User: What surface does this 94-residue minibinder cover on its target, a Brassica MYB transcription factor, possibly a single domain of it?

Target: MMYAQRRKWSAEEEEALLAGICKYGPGKWSYIINDPEFRAQLSNRTNIDLKDKWRNMTIKEEAKTLVNKI

Starting binder: PSVMDKLKKRFKKLAKKKEKKYGKKAVRKAKLLEDDIINFAIMFYKVELADEQGGVDVEDVVLTEEVLEAGFDYIWDTVKRLFIELLDLIVASQ

Predicted structure:
Amino acid sequence: MMYAQRRKWSAEEEEALLAGICKYGPGKWSYIINDPEFRAQLSNRTNIDLKDKWRNMTIKEEAKTLVNKI
Amino acid sequence: PSVMDKLKKRFKKLAKKKEKKYGKKAVRKAKLLEDDIINFAIMFYKVELADEQGGVDVEDVVLTEEVLEAGFDYIWDTVKRLFIELLDLIVASQ
């Protein structure tokens, strides 16, 4: 059984994802994956993996923001 | 009914369902954020649509009722995930 969250993201992978988002903006998953700058760090990840990681990160950050309102 | 009406109706049912696991006090607190949770999910869907349109600016994406209906499951999944994350944080702080 394989799932993207089962294989934990390394610090190198997360740093590469965040740098890729900084360079291209969120949603440019193919551009990030195909950029030689990030290839070494992200070679085992797919477009779907990047998108799912971004979605989960963003939802968790919003929950932290919202809990501070109550 | 509108997409907003459907989302609010489902949210209330979900909140009631979660009382057994998380307790009434935690759920009551999280329900105060219903509008914030739903608005986030809709804005997150808008970002997703911008990506699907080839990376257009988010402000150029139009959210008609028809477009919202097409994304209902996506929006609802985000609402559910955020609500559960919020409940987990509230219980952990108790």
């Amino acid at each position: 059984m394989m799932y993207a969250q089962r294989r934990k993201w390394s610090a190198e992978e997360e740093e590469a994802l965040l740098a890729g988002i900084c360079k291209y903006g969120p949603g440019k998953w193919s551009y990030i994956i195909n950029d030689p700058e990030f290839r070494a760090q992200l070679s085992n990840r797919t477009n779907i993996d990047l998108k799912d990681k971004w979605r989960n990160m963003t939802i968790k950050e919003e929950a932290k923001t919202l809990v501070n309102k109550i | 009914p509108s997409v907003m009406d459907k989302l609010k109706k489902r949210f209330k049912k979900l909140a009631k369902k979660k009382e057994k696991k998380y307790g009434k006090k935690a759920v009551r607190k999280a329900k105060l954020l219903e509008d914030d949770i739903i608005n986030f999910a809709i804005m997150f869907y808008k970002v997703e649509l911008a990506d699907e349109q080839g990376g257009v600016d988010v402000e150029d994406v139009v959210l008609t009722e028809e477009v919202l209906e097409a994304g209902f499951d996506y929006i609802w999944d985000t609402v559910k995930r955020l609500f559960i994350e919020l409940l987990d944080l509230i219980v952990a702080s108790q």

Model: It covers a mostly helical face, where the target's hydrophobic I59, L66, V67 and I70 lie among positively charged K51, R55, K60 and K69. The binder meets it with helices 2 and 3. All structures and outcomes here are computed predictions, untested by experiment.

User: The first trial makes F44I and E85D in the binder. F44 on helix 2 rests against target R55 and T58, and E85 on helix 3 against target K60. What happens?

Model: The pair is expected to help greatly, and this becomes the parent sequence, the base for further mutations. I44 adds target W54 to its contacts, D85 forms a salt bridge with K60, and binder V47, D51 and D57 gain contacts with target P26, W29 and K28. Smaller side chains may let the binder settle closer, though neither mutation is tested alone.

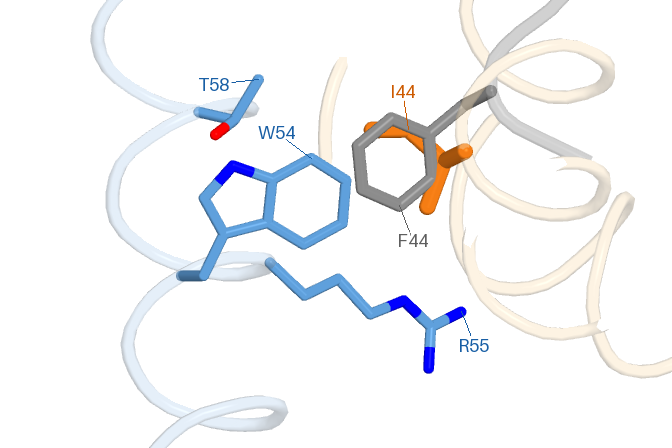
F44I beside target W54, R55 and T58, with the old side chain gray, the new orange and target residues blue. Each close-up shows one of several predicted models, with close polar atoms joined by dashes; only those that persist from model to model count as bonds in the text.

User: What about V47M and D85Q? V47 on helix 2 touches target P26 and W54, and D85 pairs with target K60.

Model: They are expected to hurt badly. M47 has no stable contact, Q85 loses the salt bridge, and binder I44 leaves target W54 and T58. Methionine may be too long for valine's niche.

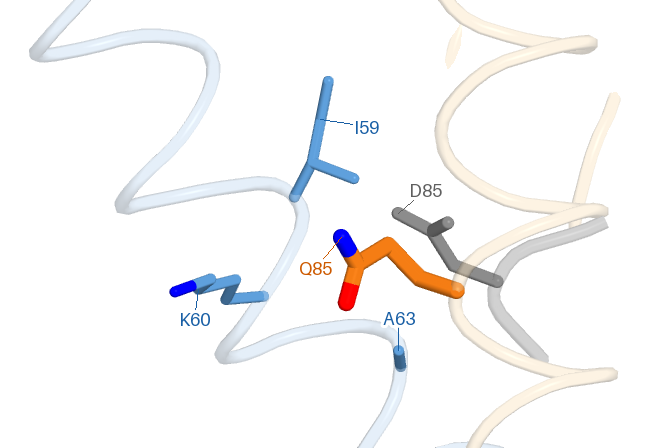
D85Q near target I59, K60 and A63.

User: And L33F with G55K? L33 on helix 2 lies against target L66 and I70, while loop residue G55 grazes target G27 and K28.

Model: This trial is expected to hurt. F33 adds target K69 and K55 makes a backbone hydrogen bond to K28, but salt bridges to target K28, K51 and K69 disappear. Added bulk and positive charge may disturb those pairings.

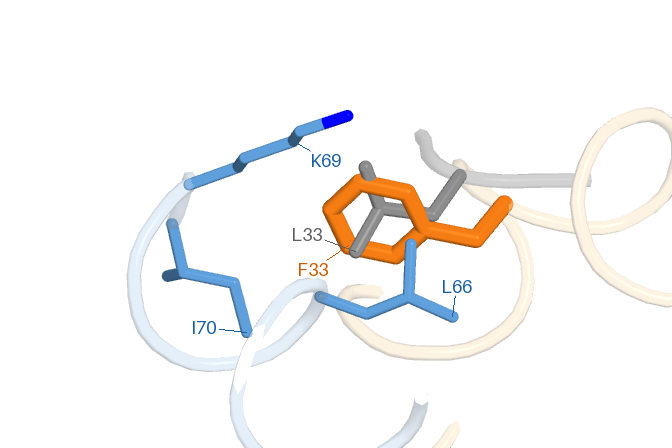
L33F beside target L66, K69 and I70.

User: How do F40I and L86V fare? F40 on helix 2 touches target T58, I59 and E62, and L86 on helix 3 touches target L66 and V67.

Model: Together they are expected to help, and both join the parent sequence. I40 sits against E62 and L66, V86 adds target A63, and binder I90 reaches V67. Compact, branched side chains probably fit this helical face more snugly.

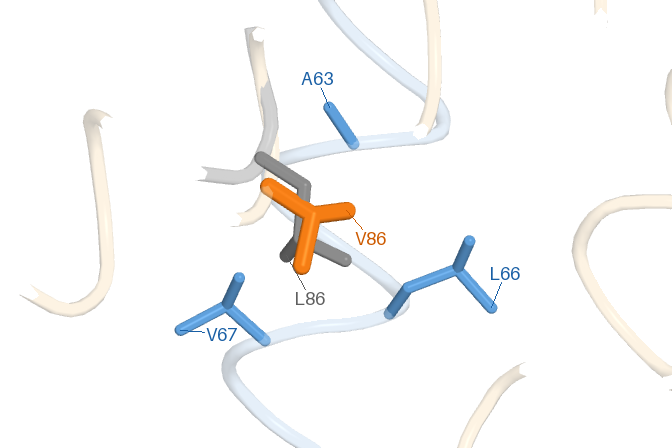
L86V against target A63, L66 and V67.

User: What of D57N and R81E? Loop residue D57 pairs with target K28. R81 on helix 3 touches target I59, hydrogen-bonds to N56 and sits near the like-charged R55.

Model: Little change is expected, so the parent sequence stays. N57 hydrogen-bonds to K28. E81 forms a salt bridge with R55, but binder Y74 and D77 lose that arginine, suggesting a trade of partners without net gain.

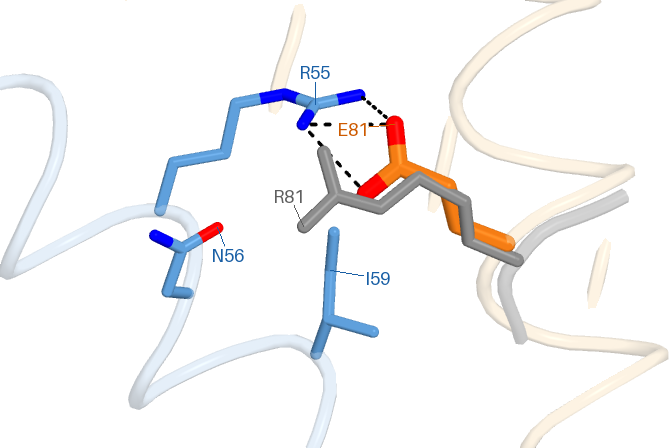
R81E near target R55, N56 and I59.

User: Suppose D57S comes with Y74R. D57 bridges to target K28, while Y74 on helix 3 lies against target R55 and makes a backbone hydrogen bond to it.

Model: That is expected to hurt severely. Both new residues only skim their partners, and salt bridges to target K51 and K60 vanish too. Arginine is plausibly a poor neighbour for the positive R55.

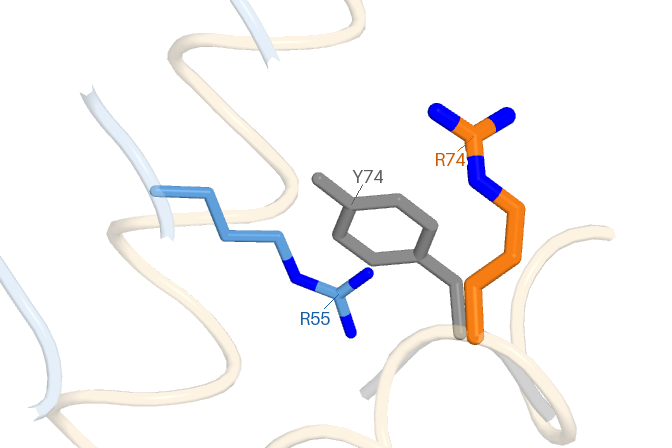
Y74R beside target R55.

User: Then L33Y and Y74E, where the old residues touch target L66 and I70, and R55, respectively?

Model: These are also expected to hurt greatly. Y33 hydrogen-bonds to the backbone of L66 but loses I70, and E74 hardly reaches R55. An opposite charge may be no substitute for the ring's packing, although Y33 could share the blame.

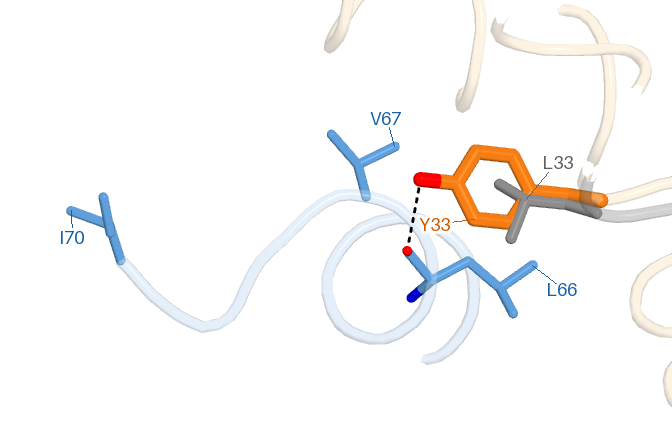
L33Y beside target L66, V67 and I70.

User: In the binder's loop, G54 brushes target Y31 and D57 pairs with target K28. What do G54M and D57W do?

Model: They are expected to hurt. M54 finds no lasting partner, and W57 rests on K28 without a salt bridge. Losing a polar contact or glycine's flexibility could explain it.

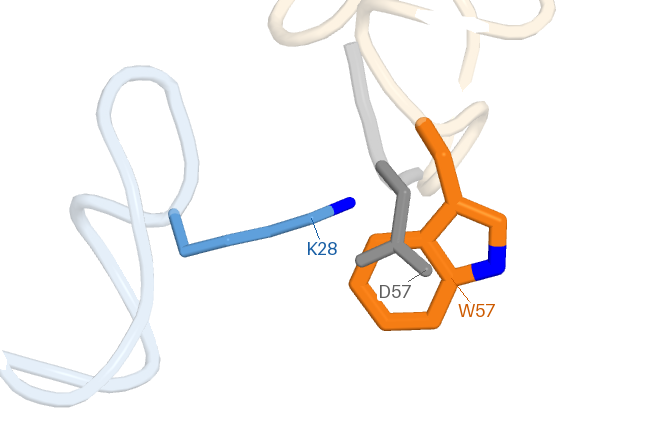
D57W beside target K28.

User: And M43K with D85E? M43 on helix 2 grazes target W54 and T58, and D85 bridges to target K60.

Model: The expected effect is neutral. K43 makes no stable contact, and E85 only brushes target I59, K60 and A63. The K60 salt bridge appears dispensable here.

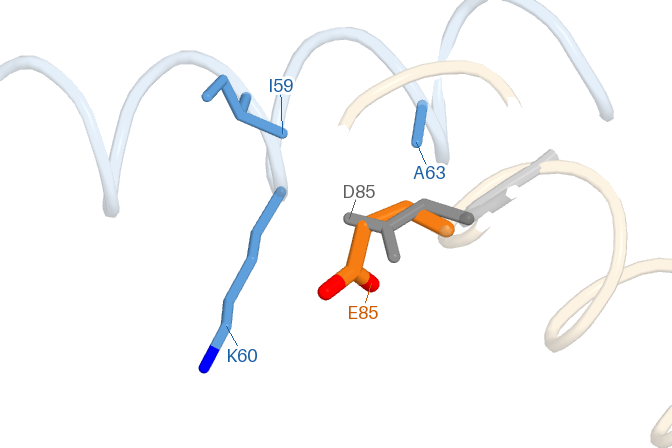
D85E near target I59, K60 and A63.

User: What about V56R and Y74L? Loop residue V56 skims target K28, and Y74 holds target R55.

Model: This pair is expected to hurt. R56 stays peripheral, L74 scarcely meets R55, and binder E48 switches its salt bridge from target K51 to R55. A hydrophobic side chain alone seems unable to replace tyrosine.

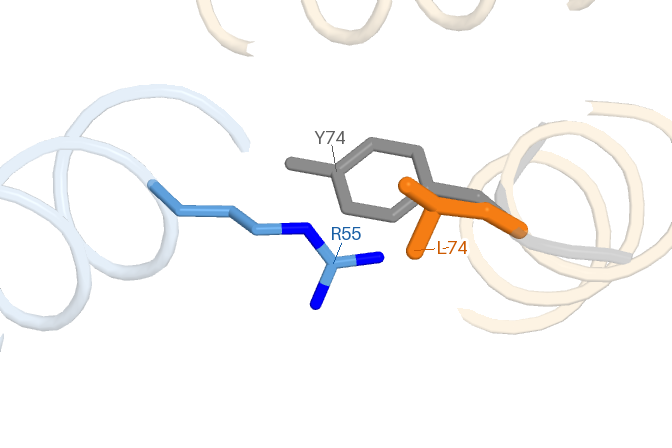
Y74L beside target R55.

User: On helix 3, D77 pairs with target R55, and I90 touches target V67 and I70. How about D77G and I90M?

Model: They are expected to make little difference. M90 keeps both contacts, while G77 loses the salt bridge. Binder Y74 still hydrogen-bonds to R55, now through its side chain, which may cushion the loss.

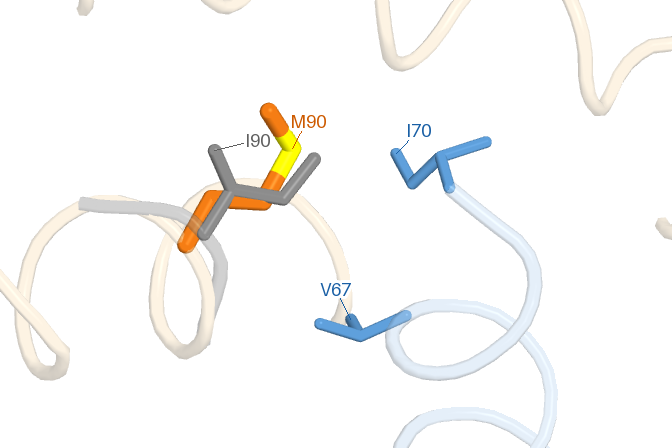
I90M against target V67 and I70.

User: And P1S with D85E? P1, at the binder's tip, has no regular target contact, while D85 pairs with target K60.

Model: No real change is expected. S1 stays free, E85 gives up the salt bridge, and binder V86 loses target L66. Neither contact seems essential.

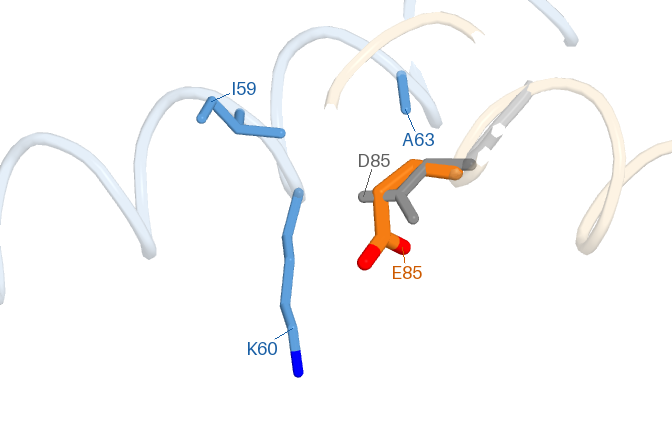
D85E alongside target I59, K60 and A63.

User: What follows from I44L and L89K? I44 touches target W54, R55 and T58, and L89 on helix 3 touches target A63, K64 and V67.

Model: The combination is expected to hurt. L44 trades R55 for target I59, and K89 keeps the same neighbours. Leucine's different branching may fit less well, or lysine may be unwelcome between a valine and another lysine.

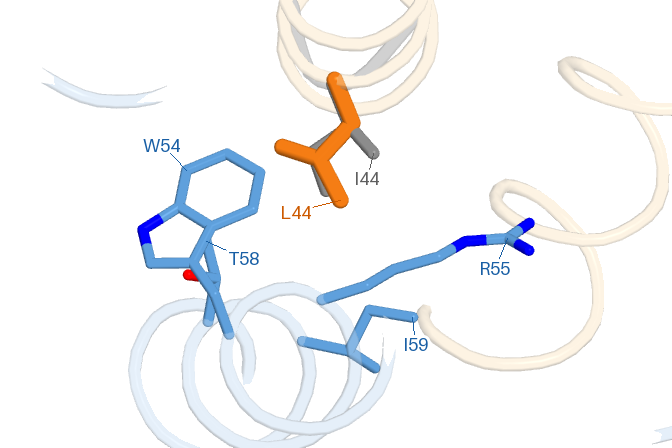
I44L among target W54, R55, T58 and I59.

User: How about G55Y and V56M in the loop? Both old residues brush target K28, and G55 also grazes target G27 and Y31.

Model: They are expected to hurt. Each new residue makes a backbone hydrogen bond to K28, so the contacts do not explain the result. The loop may need glycine's freedom.

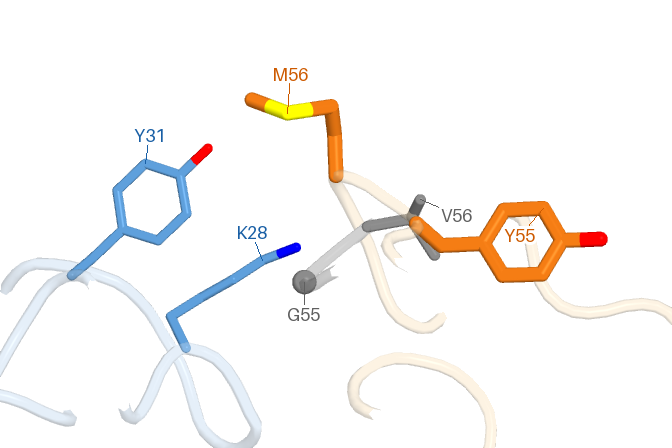
G55Y and V56M near target K28 and Y31, with the old binder laid onto the new pose.

User: Consider L82V and D85E. L82 on helix 3 lies against target I59, E62 and A63, and D85 bridges to target K60.

Model: This is expected neither to help nor to hurt. V82 retains only I59, and E85 touches K60 without a salt bridge. A smaller hydrophobic residue apparently suffices at binder position 82.

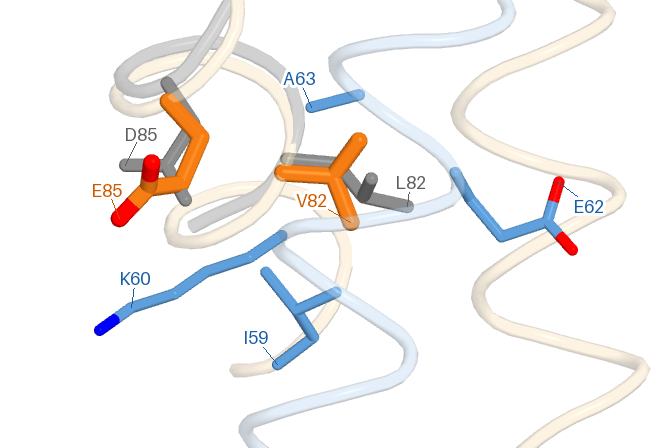
L82V and D85E near target I59, K60, E62 and A63.

User: And V47L with L82E? V47 touches target P26 and W54, and L82 covers target I59, E62 and A63.

Model: These mutations are expected to hurt substantially. L47 loses P26. E82 keeps its neighbours and hydrogen-bonds to the backbone of A63, but puts a negative charge beside E62. Either the charge or the larger residue at 47 could be responsible.

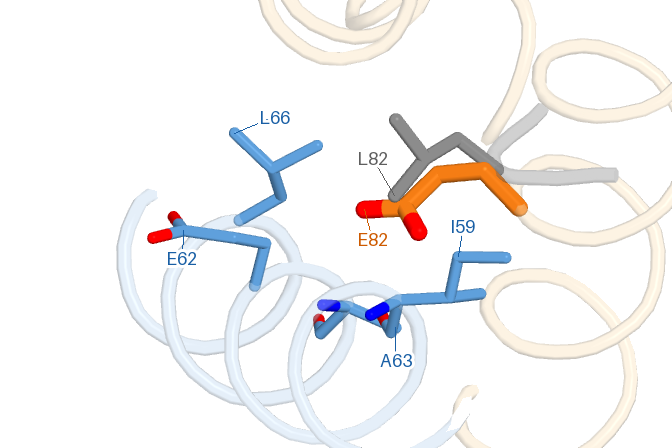
L82E among target I59, E62, A63 and L66.

User: What about V56E and L82F? V56 skims target K28, and L82 again meets target I59, E62 and A63.

Model: The trial is expected to hurt. E56 remains marginal, while F82 reaches target L66 and binder V86 loses it. The ring may crowd the interface, though the contacts give no clear cause.

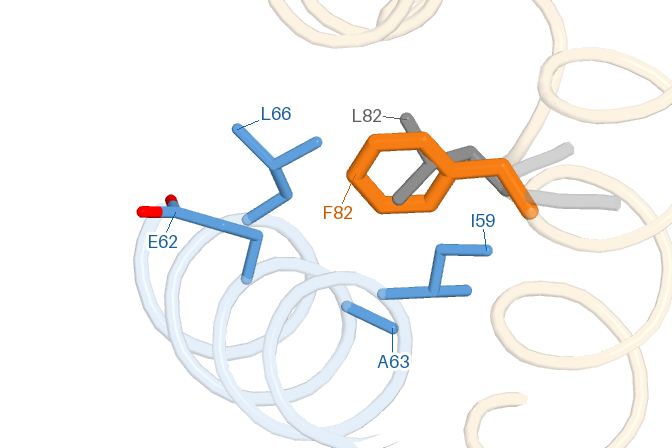
L82F among target I59, E62, A63 and L66.

User: How do I44V and L89W compare? I44 rests on target W54, R55 and T58, and L89 on target A63, K64 and V67.

Model: They are expected to leave things about level. V44 loses only T58, and W89 keeps leucine's partners. Valine shares isoleucine's branching near the backbone, and binder position 89 seems to have room for bulk.

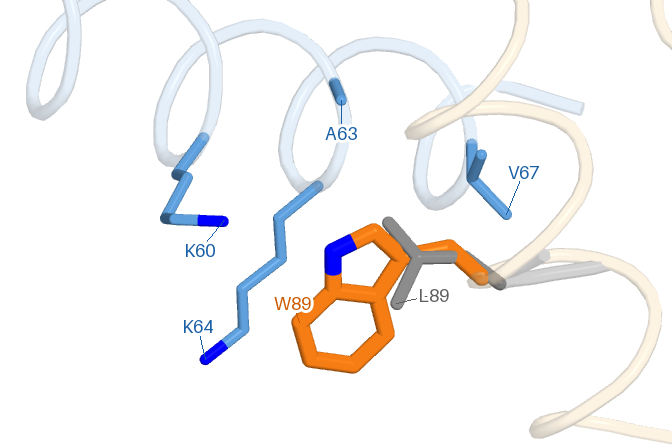
L89W near target K60, A63, K64 and V67.

User: And L33I with E69A? L33 touches target L66 and I70, while E69 on helix 3 has no consistent target partner.

Model: Essentially no change is expected. I33 keeps both contacts and A69 stays uninvolved, so a similarly sized aliphatic residue seems to serve equally well at 33.

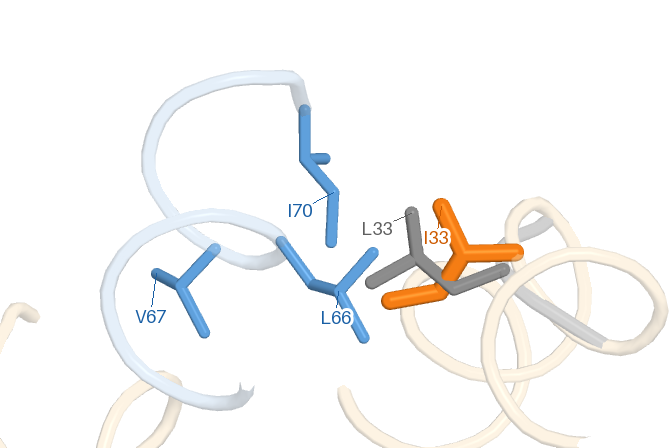
L33I beside target L66, V67 and I70.

User: Which design ranks best overall?

Model: The parent sequence from the fourth trial, carrying F40I, F44I, E85D and L86V. Together these are expected to help greatly relative to the start, and the interface is predicted with confidence.

Its sequence: PSVMDKLKKRFKKLAKKKEKKYGKKAVRKAKLLEDDIINIAIMIYKVELADEQGGVDVEDVVLTEEVLEAGFDYIWDTVKRLFIDVLDLIVASQ

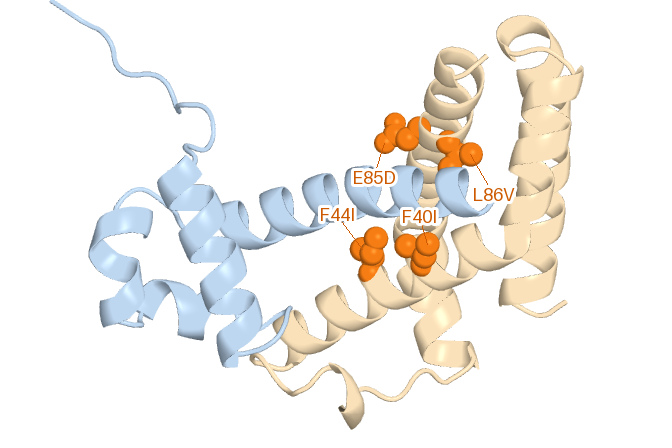
The whole final complex, with the target pale blue, the binder pale orange and side chains that differ from the start as orange spheres.

User: What does this target want from a binder?

Model: The predictions favor compact hydrophobic side chains along its helical face: binder I44 and V47 by target W54, and binder L33, I40, L82, V86, L89 and I90 along target I59 to I70. They also favor binder Y74 against target R55, with acidic binder D36, E48, D51 and D57 facing the target's lysines. The salt bridges from binder D77 and D85 look optional, asparagine is tolerated at 57, and positions 89 and 90 accept other hydrophobic residues.

Because the mutations come in pairs, individual effects remain inferences. Still, the predictions argue against aromatic rings at binder positions 33, 40, 44 and 82, longer side chains at 47, a negative charge at 82 or a positive one at 89, and replacing Y74 or the loop glycines 54 and 55.